# Designing a minibinder for a DUF4362 domain-containing protein from Bacillales

Target sequence: MKKYYVAILICIFFISGCQQNQVTPKITYVSGSVQEDYQPSPEDIVNKHGDITNLETFQIFKDNIDHGESDEIRIVTYTEEGDPMIHELLYDGKLIHSTEDTTRDHFGSGSINSISCESLEAEDKAERTDYYLSGCTNQSNGPLVLVIWK

Starting binder: PSEAERLEAYLEEQMREYPGHRDAVQAFLDLFREHGGDVEAAMDDLPPEKVLFVDLILRDFANQ

Backbone model:
């Protein structure tokens, strides 16, 4: 099994030489006023603590990547407190562009992070399958995007 | 301090500053200690519904 968390934690030496491509479009949220409820659209993949709606849409996205066909999905994952985190994935036929928006998480610092990755991978485990992005700019592993219970 | 000690301190600070993180962070921290500071082993044993949230917290730590 490939594990990347150790490398993440060990690498406290940083080179911020990766300023990379990302001018994160900063929506500076003004403290105390900004969080609106997010209403998932009918096409969104919605993950409520492992209960996944529209899982077929995720499977089609994986199949399109395997066949080099562009596709775009949005995954809405709720925190334990019920705040939505929004993860948009756009496959352009070559790379997967990931935008992770955690600005509605009332219990975290909130941010919008964008990266581009080469592949969507699965790690099969005893009780679950973890789906994550791999081959990402300046990272060997990108974010987990879904965890599916067996 | 060791990397494991730095991570534990970070997680304890997260629970103090963000009480809503407490259940997920405490679950990971307990497993982390049980596995002798092995992040991968702790994540493998984490309840599936907490995995994405803890992954985000660990990536935030790595970006400090």
């Amino acid at each position: 099994m490939k594990k990347y968390y150790v490398a993440i934690l060990i690498c406290i030496f940083f080179i911020s030489g990766c300023q990379q491509n990302q001018v994160t479009p900063k929506i500076t949220y003004v403290s105390g006023s900004v969080q609106e409820d997010y209403q998932p659209s009918p096409e969104d993949i919605v993950n409520k603590h492992g209960d996944i709606t529209n899982l077929e849409t995720f499977q089609i996205f994986k199949d399109n990547i395997d066949h080099g066909e562009s596709d775009e999905i949005r995954i809405v994952t709720y925190t334990e407190e019920g705040d939505p985190m929004i993860h948009e994935l756009l496959y352009d036929g070559k790379l997967i562009h990931s935008t992770e928006d955690t600005t509605r998480d009332h219990f975290g610092s909130g941010s919008i992070n964008s990266i581009s990755c080469e592949s969507l991978e699965a790690e099969d485990k005893a009780e679950r399958t973890d789906y994550y992005l791999s081959g990402c700019t300046n990272q060997s592993n990108g974010p987990l995007v879904l965890v599916i219970w067996k | 301090p060791s990397e494991a000690e730095r991570l534990e301190a970070y997680l304890e600070e997260q629970m103090r500053e963000y009480p809503g993180h407490r259940d997920a962070v405490q679950a990971f921290l307990d497993l982390f200690r049980e596995h002798g500071g092995d992040v991968e082993a702790a994540m493998d044993d984490l309840p599936p519904e907490k995995v994405l949230f803890v992954d985000l917290i660990l990536r935030d730590f790595a970006n400090q």

Every structure and binding outcome here is inferred by computation, not observed in an experiment.

## 1. L7→M + L52→V

What do L7→M and L52→V do to the starting binder, our first reference? The variant ranks lower, and its placement on the target becomes uncertain. L7, in helix 1, has no steady contact, but L52, in helix 4, lies against target L144, V145, L146 and V147. Valine may be too short to reach this hydrophobic stretch.

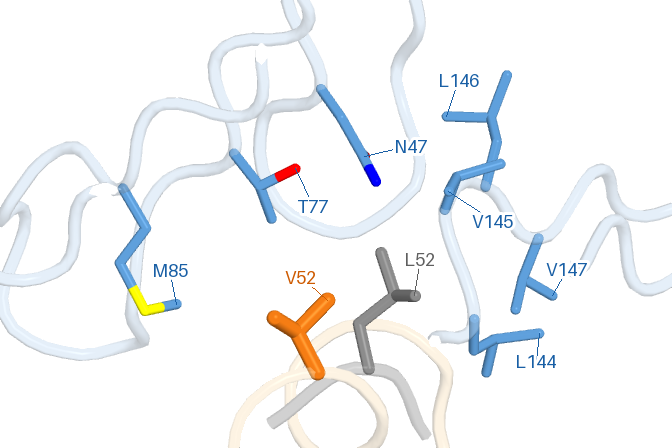
L52→V near target L144 to V147, with the old side chain gray, the new one orange and target residues blue. Dashes in these pictures mark polar contacts in a single prediction; a bond that most other predictions lack is treated as absent in the text.

## 2. E3→D + A24→I

How about E3→D with A24→I? This ranks lower, with no reliable binding mode. E3 makes no lasting contact, and A24, in helix 2, only grazes target E80, so the contacts give no clear cause.

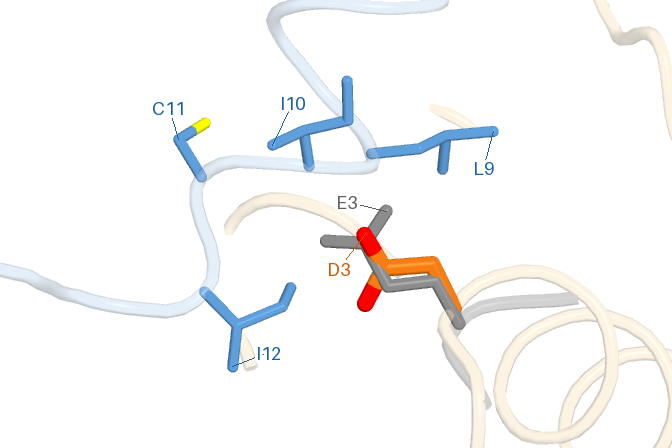
E3→D laid onto the reference pose, with target L9 to I12.

## 3. R6→H + L52→I

Suppose we try R6→H and L52→I? The variant ranks higher and becomes the reference. Position 6 stays out of contact. I52 keeps target L146 and V147 and trades L144 and V145 for T77. Isoleucine has leucine's size but branches earlier, which may suit these strands.

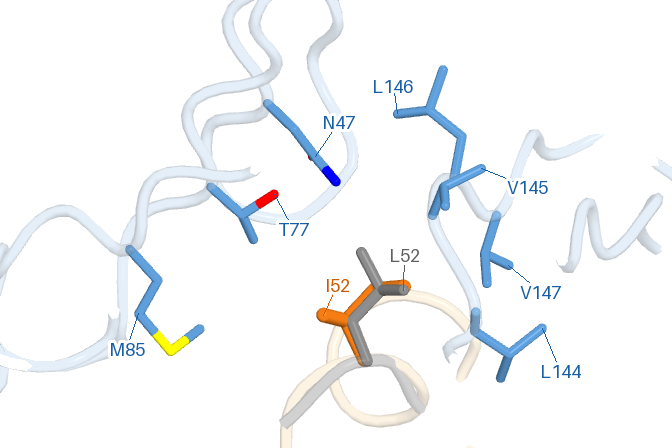
L52→I among target T77, M85 and L144 to V147.

## 4. F53→L + D55→G

What follows from F53→L and D55→G, both in helix 4? The design ranks far lower and cannot be placed with confidence. In the reference, F53 covers target Y78, T79 and M85, while D55 rests against target L144 and hydrogen-bonds to its backbone. Losing either the ring or that bond could be responsible, and glycine also tends to loosen helices.

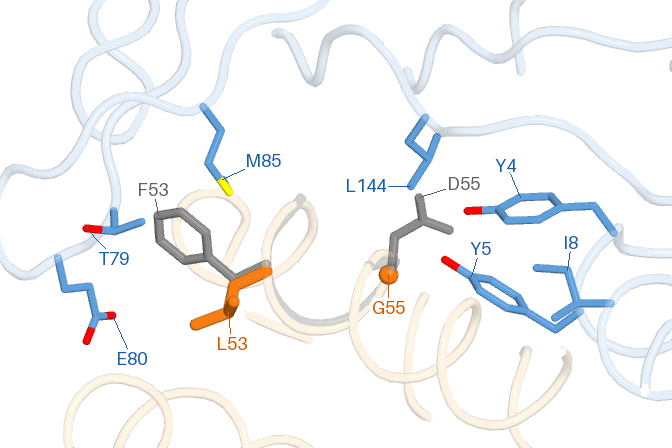
F53→L + D55→G laid onto the reference pose, with target T79, M85 and L144.

## 5. E17→F + I52→S

Where do E17→F and I52→S leave us? Far lower in rank, without a dependable pose. E17, in helix 1, has no steady partner. The likelier cause is serine, small and polar where I52 offers a hydrophobic surface to target T77, L146 and V147.

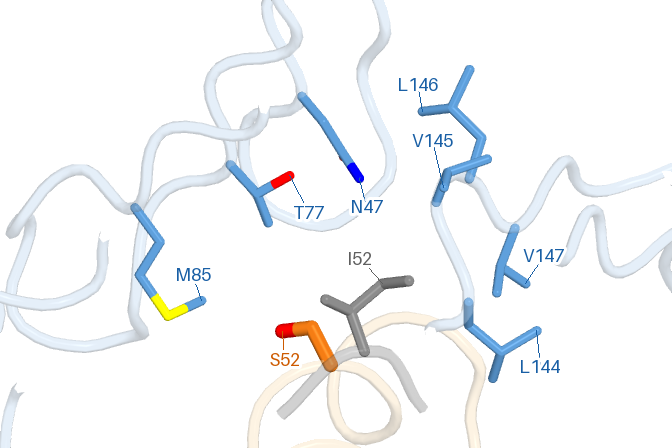
I52→S laid onto the reference pose, with target T77, L146 and V147.

## 6. E40→P + D60→E

What if we combine E40→P and D60→E? The pair ranks far lower, and the pose is unresolved. Neither original residue holds the target steadily, so contacts do not explain this. Proline lacks a backbone NH and might disrupt helix 3.

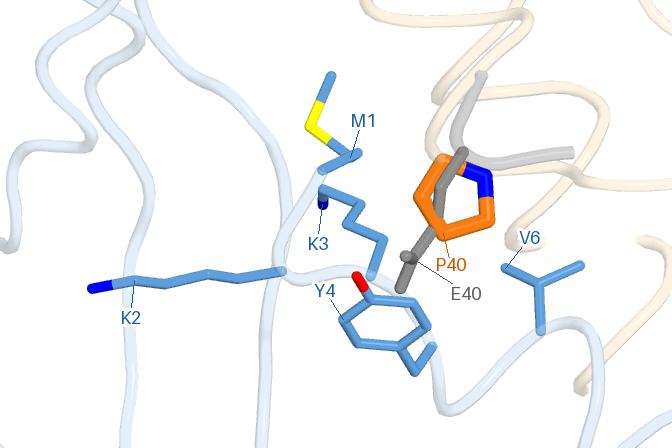
E40→P with target M1 to Y4 and V6.

## 7. D55→Y + Q64→R

How does the binder respond to D55→Y with Q64→R? It ranks far lower, with no trustworthy placement. Q64 ends the chain without a steady contact. Suspicion falls on tyrosine, whose bulky ring probably cannot reproduce aspartate's hydrogen bond to the backbone of target L144.

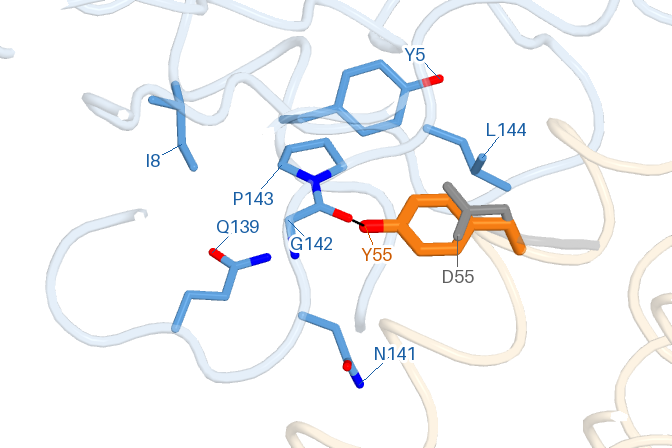
D55→Y beside target G142, P143 and L144.

## 8. V51→L + F53→Y

And V51→L with F53→Y? Together they rank higher, and both carry forward. L51 meets target R128 and V147 as valine did, but with more hydrophobic bulk. Y53 gives up phenylalanine's close packing and only brushes target M85, D105 and G108. Binder H21 gains contact with D105, while I52 loses target L146 and V147. These mixed shifts leave the source of the gain unclear.

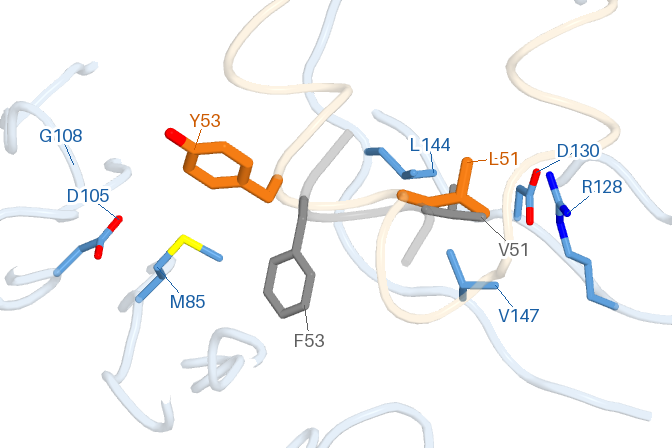
V51→L + F53→Y with target M85, D105, R128 and V147.

## 9. E40→Q + K50→W

What comes of E40→Q and K50→W? The variant ranks far lower. K50, in helix 4, forms a salt bridge with target E80; tryptophan touches E80 but cannot balance its charge. Binder D23 also replaces E49 as an acidic neighbor of E80, and Q40 skims target K3 to Y5. The lost bridge is a plausible cause.

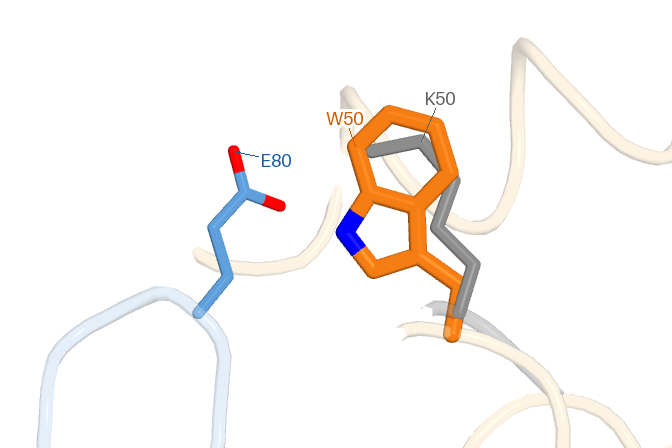
K50→W beside target E80.

## 10. Y53→V + L56→I

What happens with Y53→V and L56→I? They rank lower. I56 sits against target M85 and E100, whereas leucine only skims E100 and T102. However, V53 makes just slight contact with target T79 and M85, and binder H21 loses target D105. The extra packing may not make up for the missing ring.

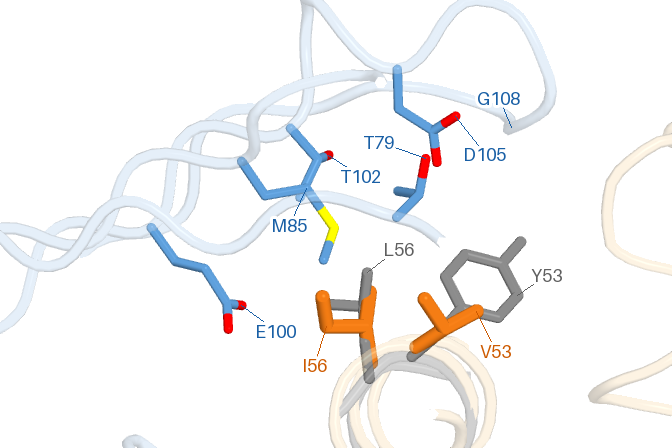
Y53→V + L56→I with target T79, M85, E100 and D105.

## 11. E40→M + E49→K

Which way do E40→M and E49→K move the design? It ranks far lower. K49, in helix 4, keeps contact with target H49 and turns a like-charge approach to target E80 into a salt bridge. M40 newly touches target M1 and K2. These apparently favorable contacts do not explain the fall, so an added salt bridge is no guarantee.

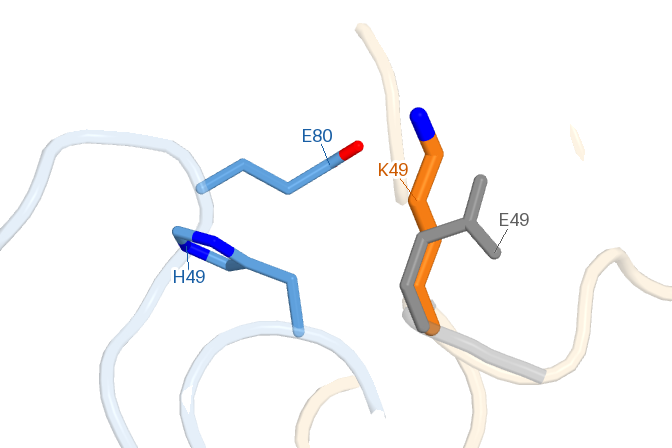
E49→K with target H49 and E80.

## 12. H21→Y + V54→M + L56→R

What should we expect from H21→Y, V54→M and L56→R? The trio ranks higher and forms the new reference, in a shifted pose. H21, in helix 2, touches target T79, D105 and F107 and hydrogen-bonds to E81 and D105. Tyrosine instead lies on target G108 and bonds to the S109 backbone. R56 also bonds to that backbone, leans on target T102 and forms a salt bridge with D105. M54 has no steady contact.

Binder Y53 now presses against D105 and hydrogen-bonds to it, and binder G20 makes a backbone-to-backbone bond with target F107. This polar network probably suits the loop's acidic side chain and exposed backbone, though no change earns the credit alone.

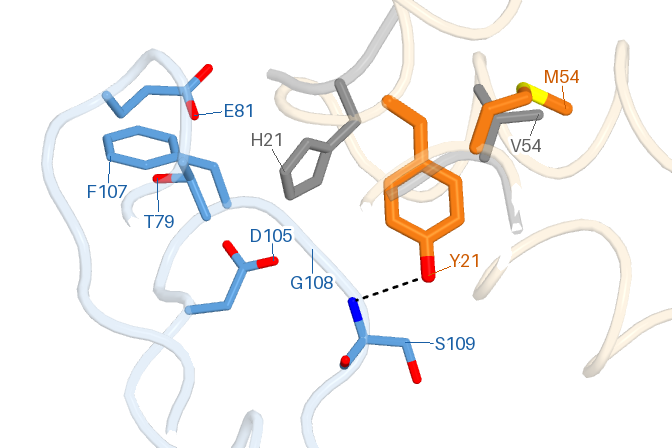
H21→Y + V54→M with target D105, F107, G108 and S109.

## 13. K50→F + D55→E

How do K50→F and D55→E compare with this reference? They rank far lower, leaving the pose in doubt. Phenylalanine cannot form the salt bridge to target E80. Glutamate keeps aspartate's charge, but its extra length may misplace the bond to the backbone of target L144.

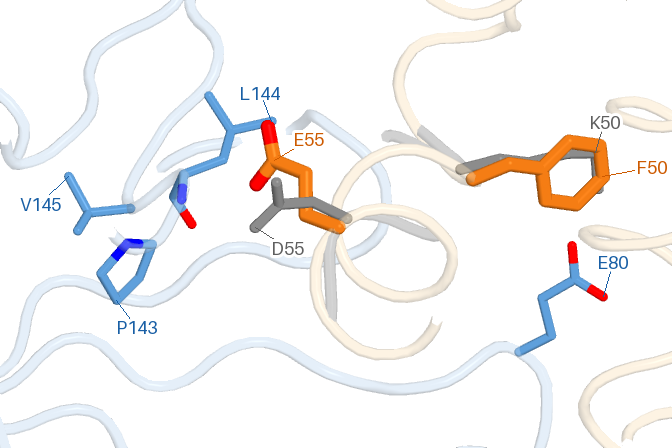
K50→F + D55→E laid onto the reference pose, with target E80 and L144.

## 14. A24→V + D45→A

What about A24→V and D45→A? This variant ranks higher, and we keep both changes. Neither position has a steady contact before or after. The pose shifts, bringing binder E40 near the like-charged target E123, which hardly explains a gain. Alanine may stabilize helix 3, but that is conjecture.

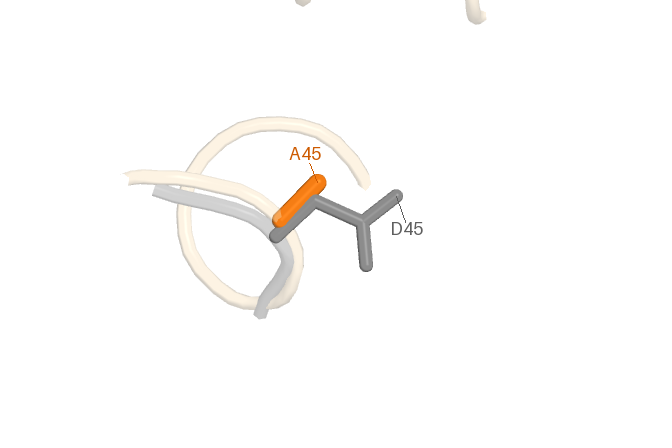
D45→A, with no target residue close enough to draw.

## 15. Y21→F + R56→T

Where does Y21→F plus R56→T land? It ranks far lower and has no convincing pose. Phenylalanine lacks the hydroxyl with which Y21 can bond to the backbone of target S109. Threonine is short and neutral, whereas R56 spans target M85 and T102 to reach D105 and S109. Both changes plausibly undo the loop network.

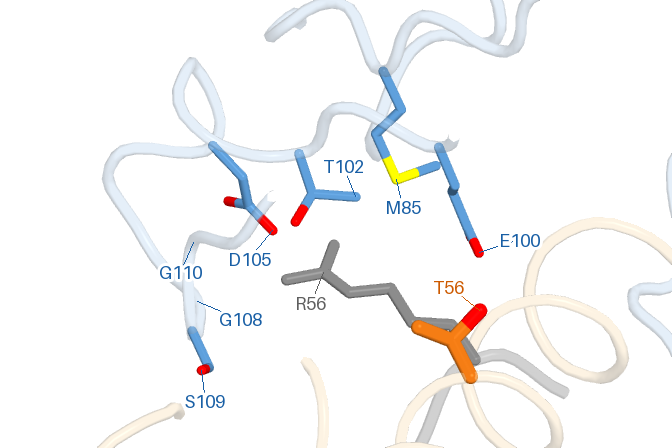
R56→T laid onto the reference pose, with target M85, T102, D105 and S109.

## 16. E40→N + L46→Q

What is the effect of E40→N with L46→Q? The rank is far lower and the placement unreliable. Asparagine removes a like charge near target E123, and L46 only grazes target R128, so contacts say little. Making this loop leucine polar might disturb the binder's own packing.

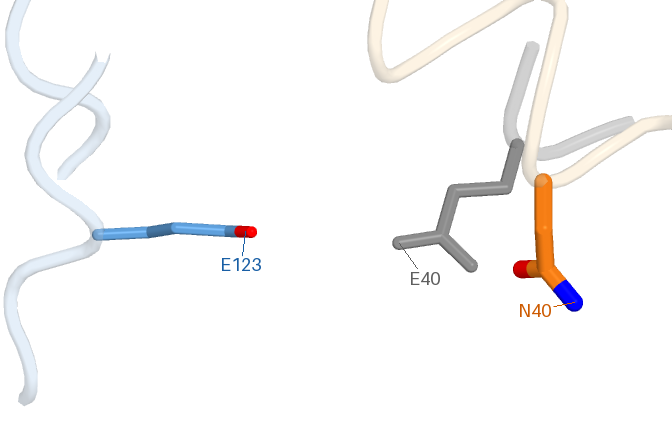
E40→N laid onto the reference pose, with target E123.

## 17. Y53→H + D55→W + N63→S

How do Y53→H, D55→W and N63→S fare? They rank far lower, and the pose moves. H53 loses tyrosine's bond to target D105 and only brushes T77 to T79 and M85. W55 spreads across target Y4 and G142 to L144 but loses the backbone bond. S63 gives up a faint contact with target Q139. Elsewhere, binder M43 loses its bond to target R128, and I52 leaves target T77. New packing apparently cannot replace these interactions.

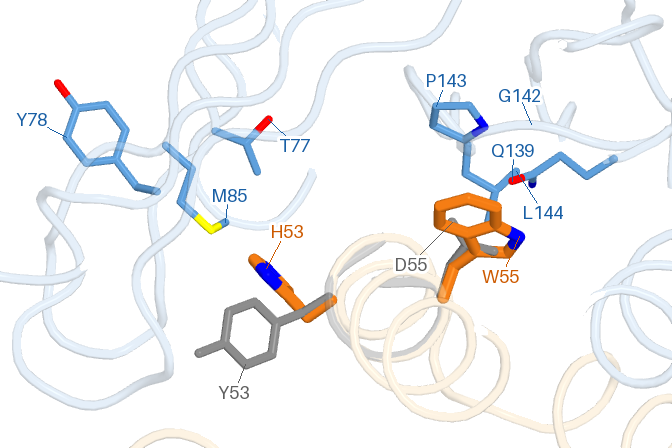
Y53→H + D55→W, with the old binder laid onto the new pose beside target M85, P143 and L144.

## 18. Y21→L + N63→T

What results from Y21→L and N63→T? The variant ranks far lower. L21 still touches target G108 but cannot make tyrosine's bond to S109, and binder G20 loses its bond to target F107. Binder E49 approaches the like-charged target E80, and T63 lacks the light touch on target Q139. A looser hold on the loop is the likely explanation.

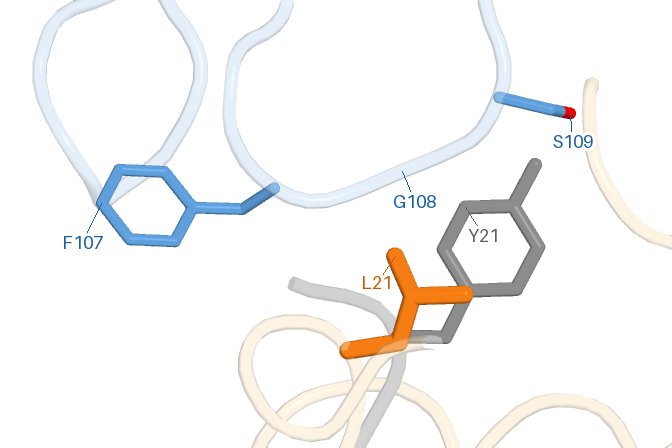
Y21→L with target F107, G108 and S109.

## What the target wants

Variant 14 is the best overall, ranking far higher than the start with a confidently predicted interface. It carries R6→H + H21→Y + A24→V + D45→A + V51→L + L52→I + F53→Y + V54→M + L56→R.

Its sequence: PSEAEHLEAYLEEQMREYPGYRDVVQAFLDLFREHGGDVEAAMDALPPEKLIYMDRILRDFANQ

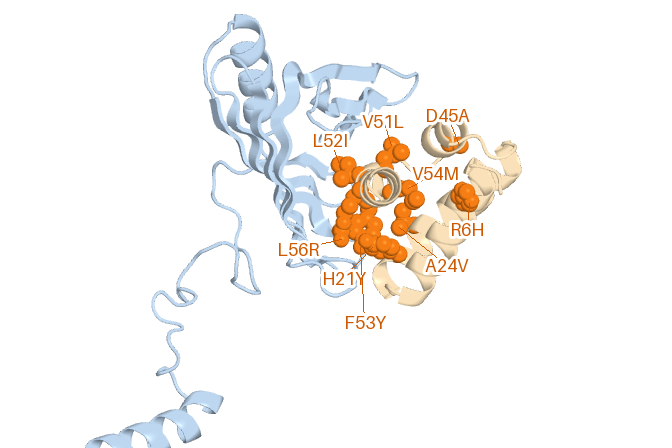
The final complex, with the target pale blue, the binder pale orange and side chains that differ from the start as orange spheres.

The predictions favor a hydrophobic center on helix 4, with leucine-sized side chains at binder positions 51 and 52 meeting target T77, R128, L144, L146 and V147. At the target's D105 to S109 loop, they favor long side chains that donate hydrogen bonds: Y21, Y53 and R56, supported by the G20 backbone. Compact D55 bonds to the backbone of target L144. Binder K50, R59 and D44 pair with target E80, E100 and K125 respectively, and the backbones of binder M43 and D44 hold target R128. The side chains of D44 and R59 remain untested.

Because changes always come in groups, the cautions are tentative. The predictions argue against shrinking position 52, removing the ring at 53, putting aromatics at 50, or trading Y21 or R56 for side chains that cannot make their bonds. They also favor leaving D55 and E40 alone: every variant replacing either ranks far lower, although E40's contacts do not reveal why.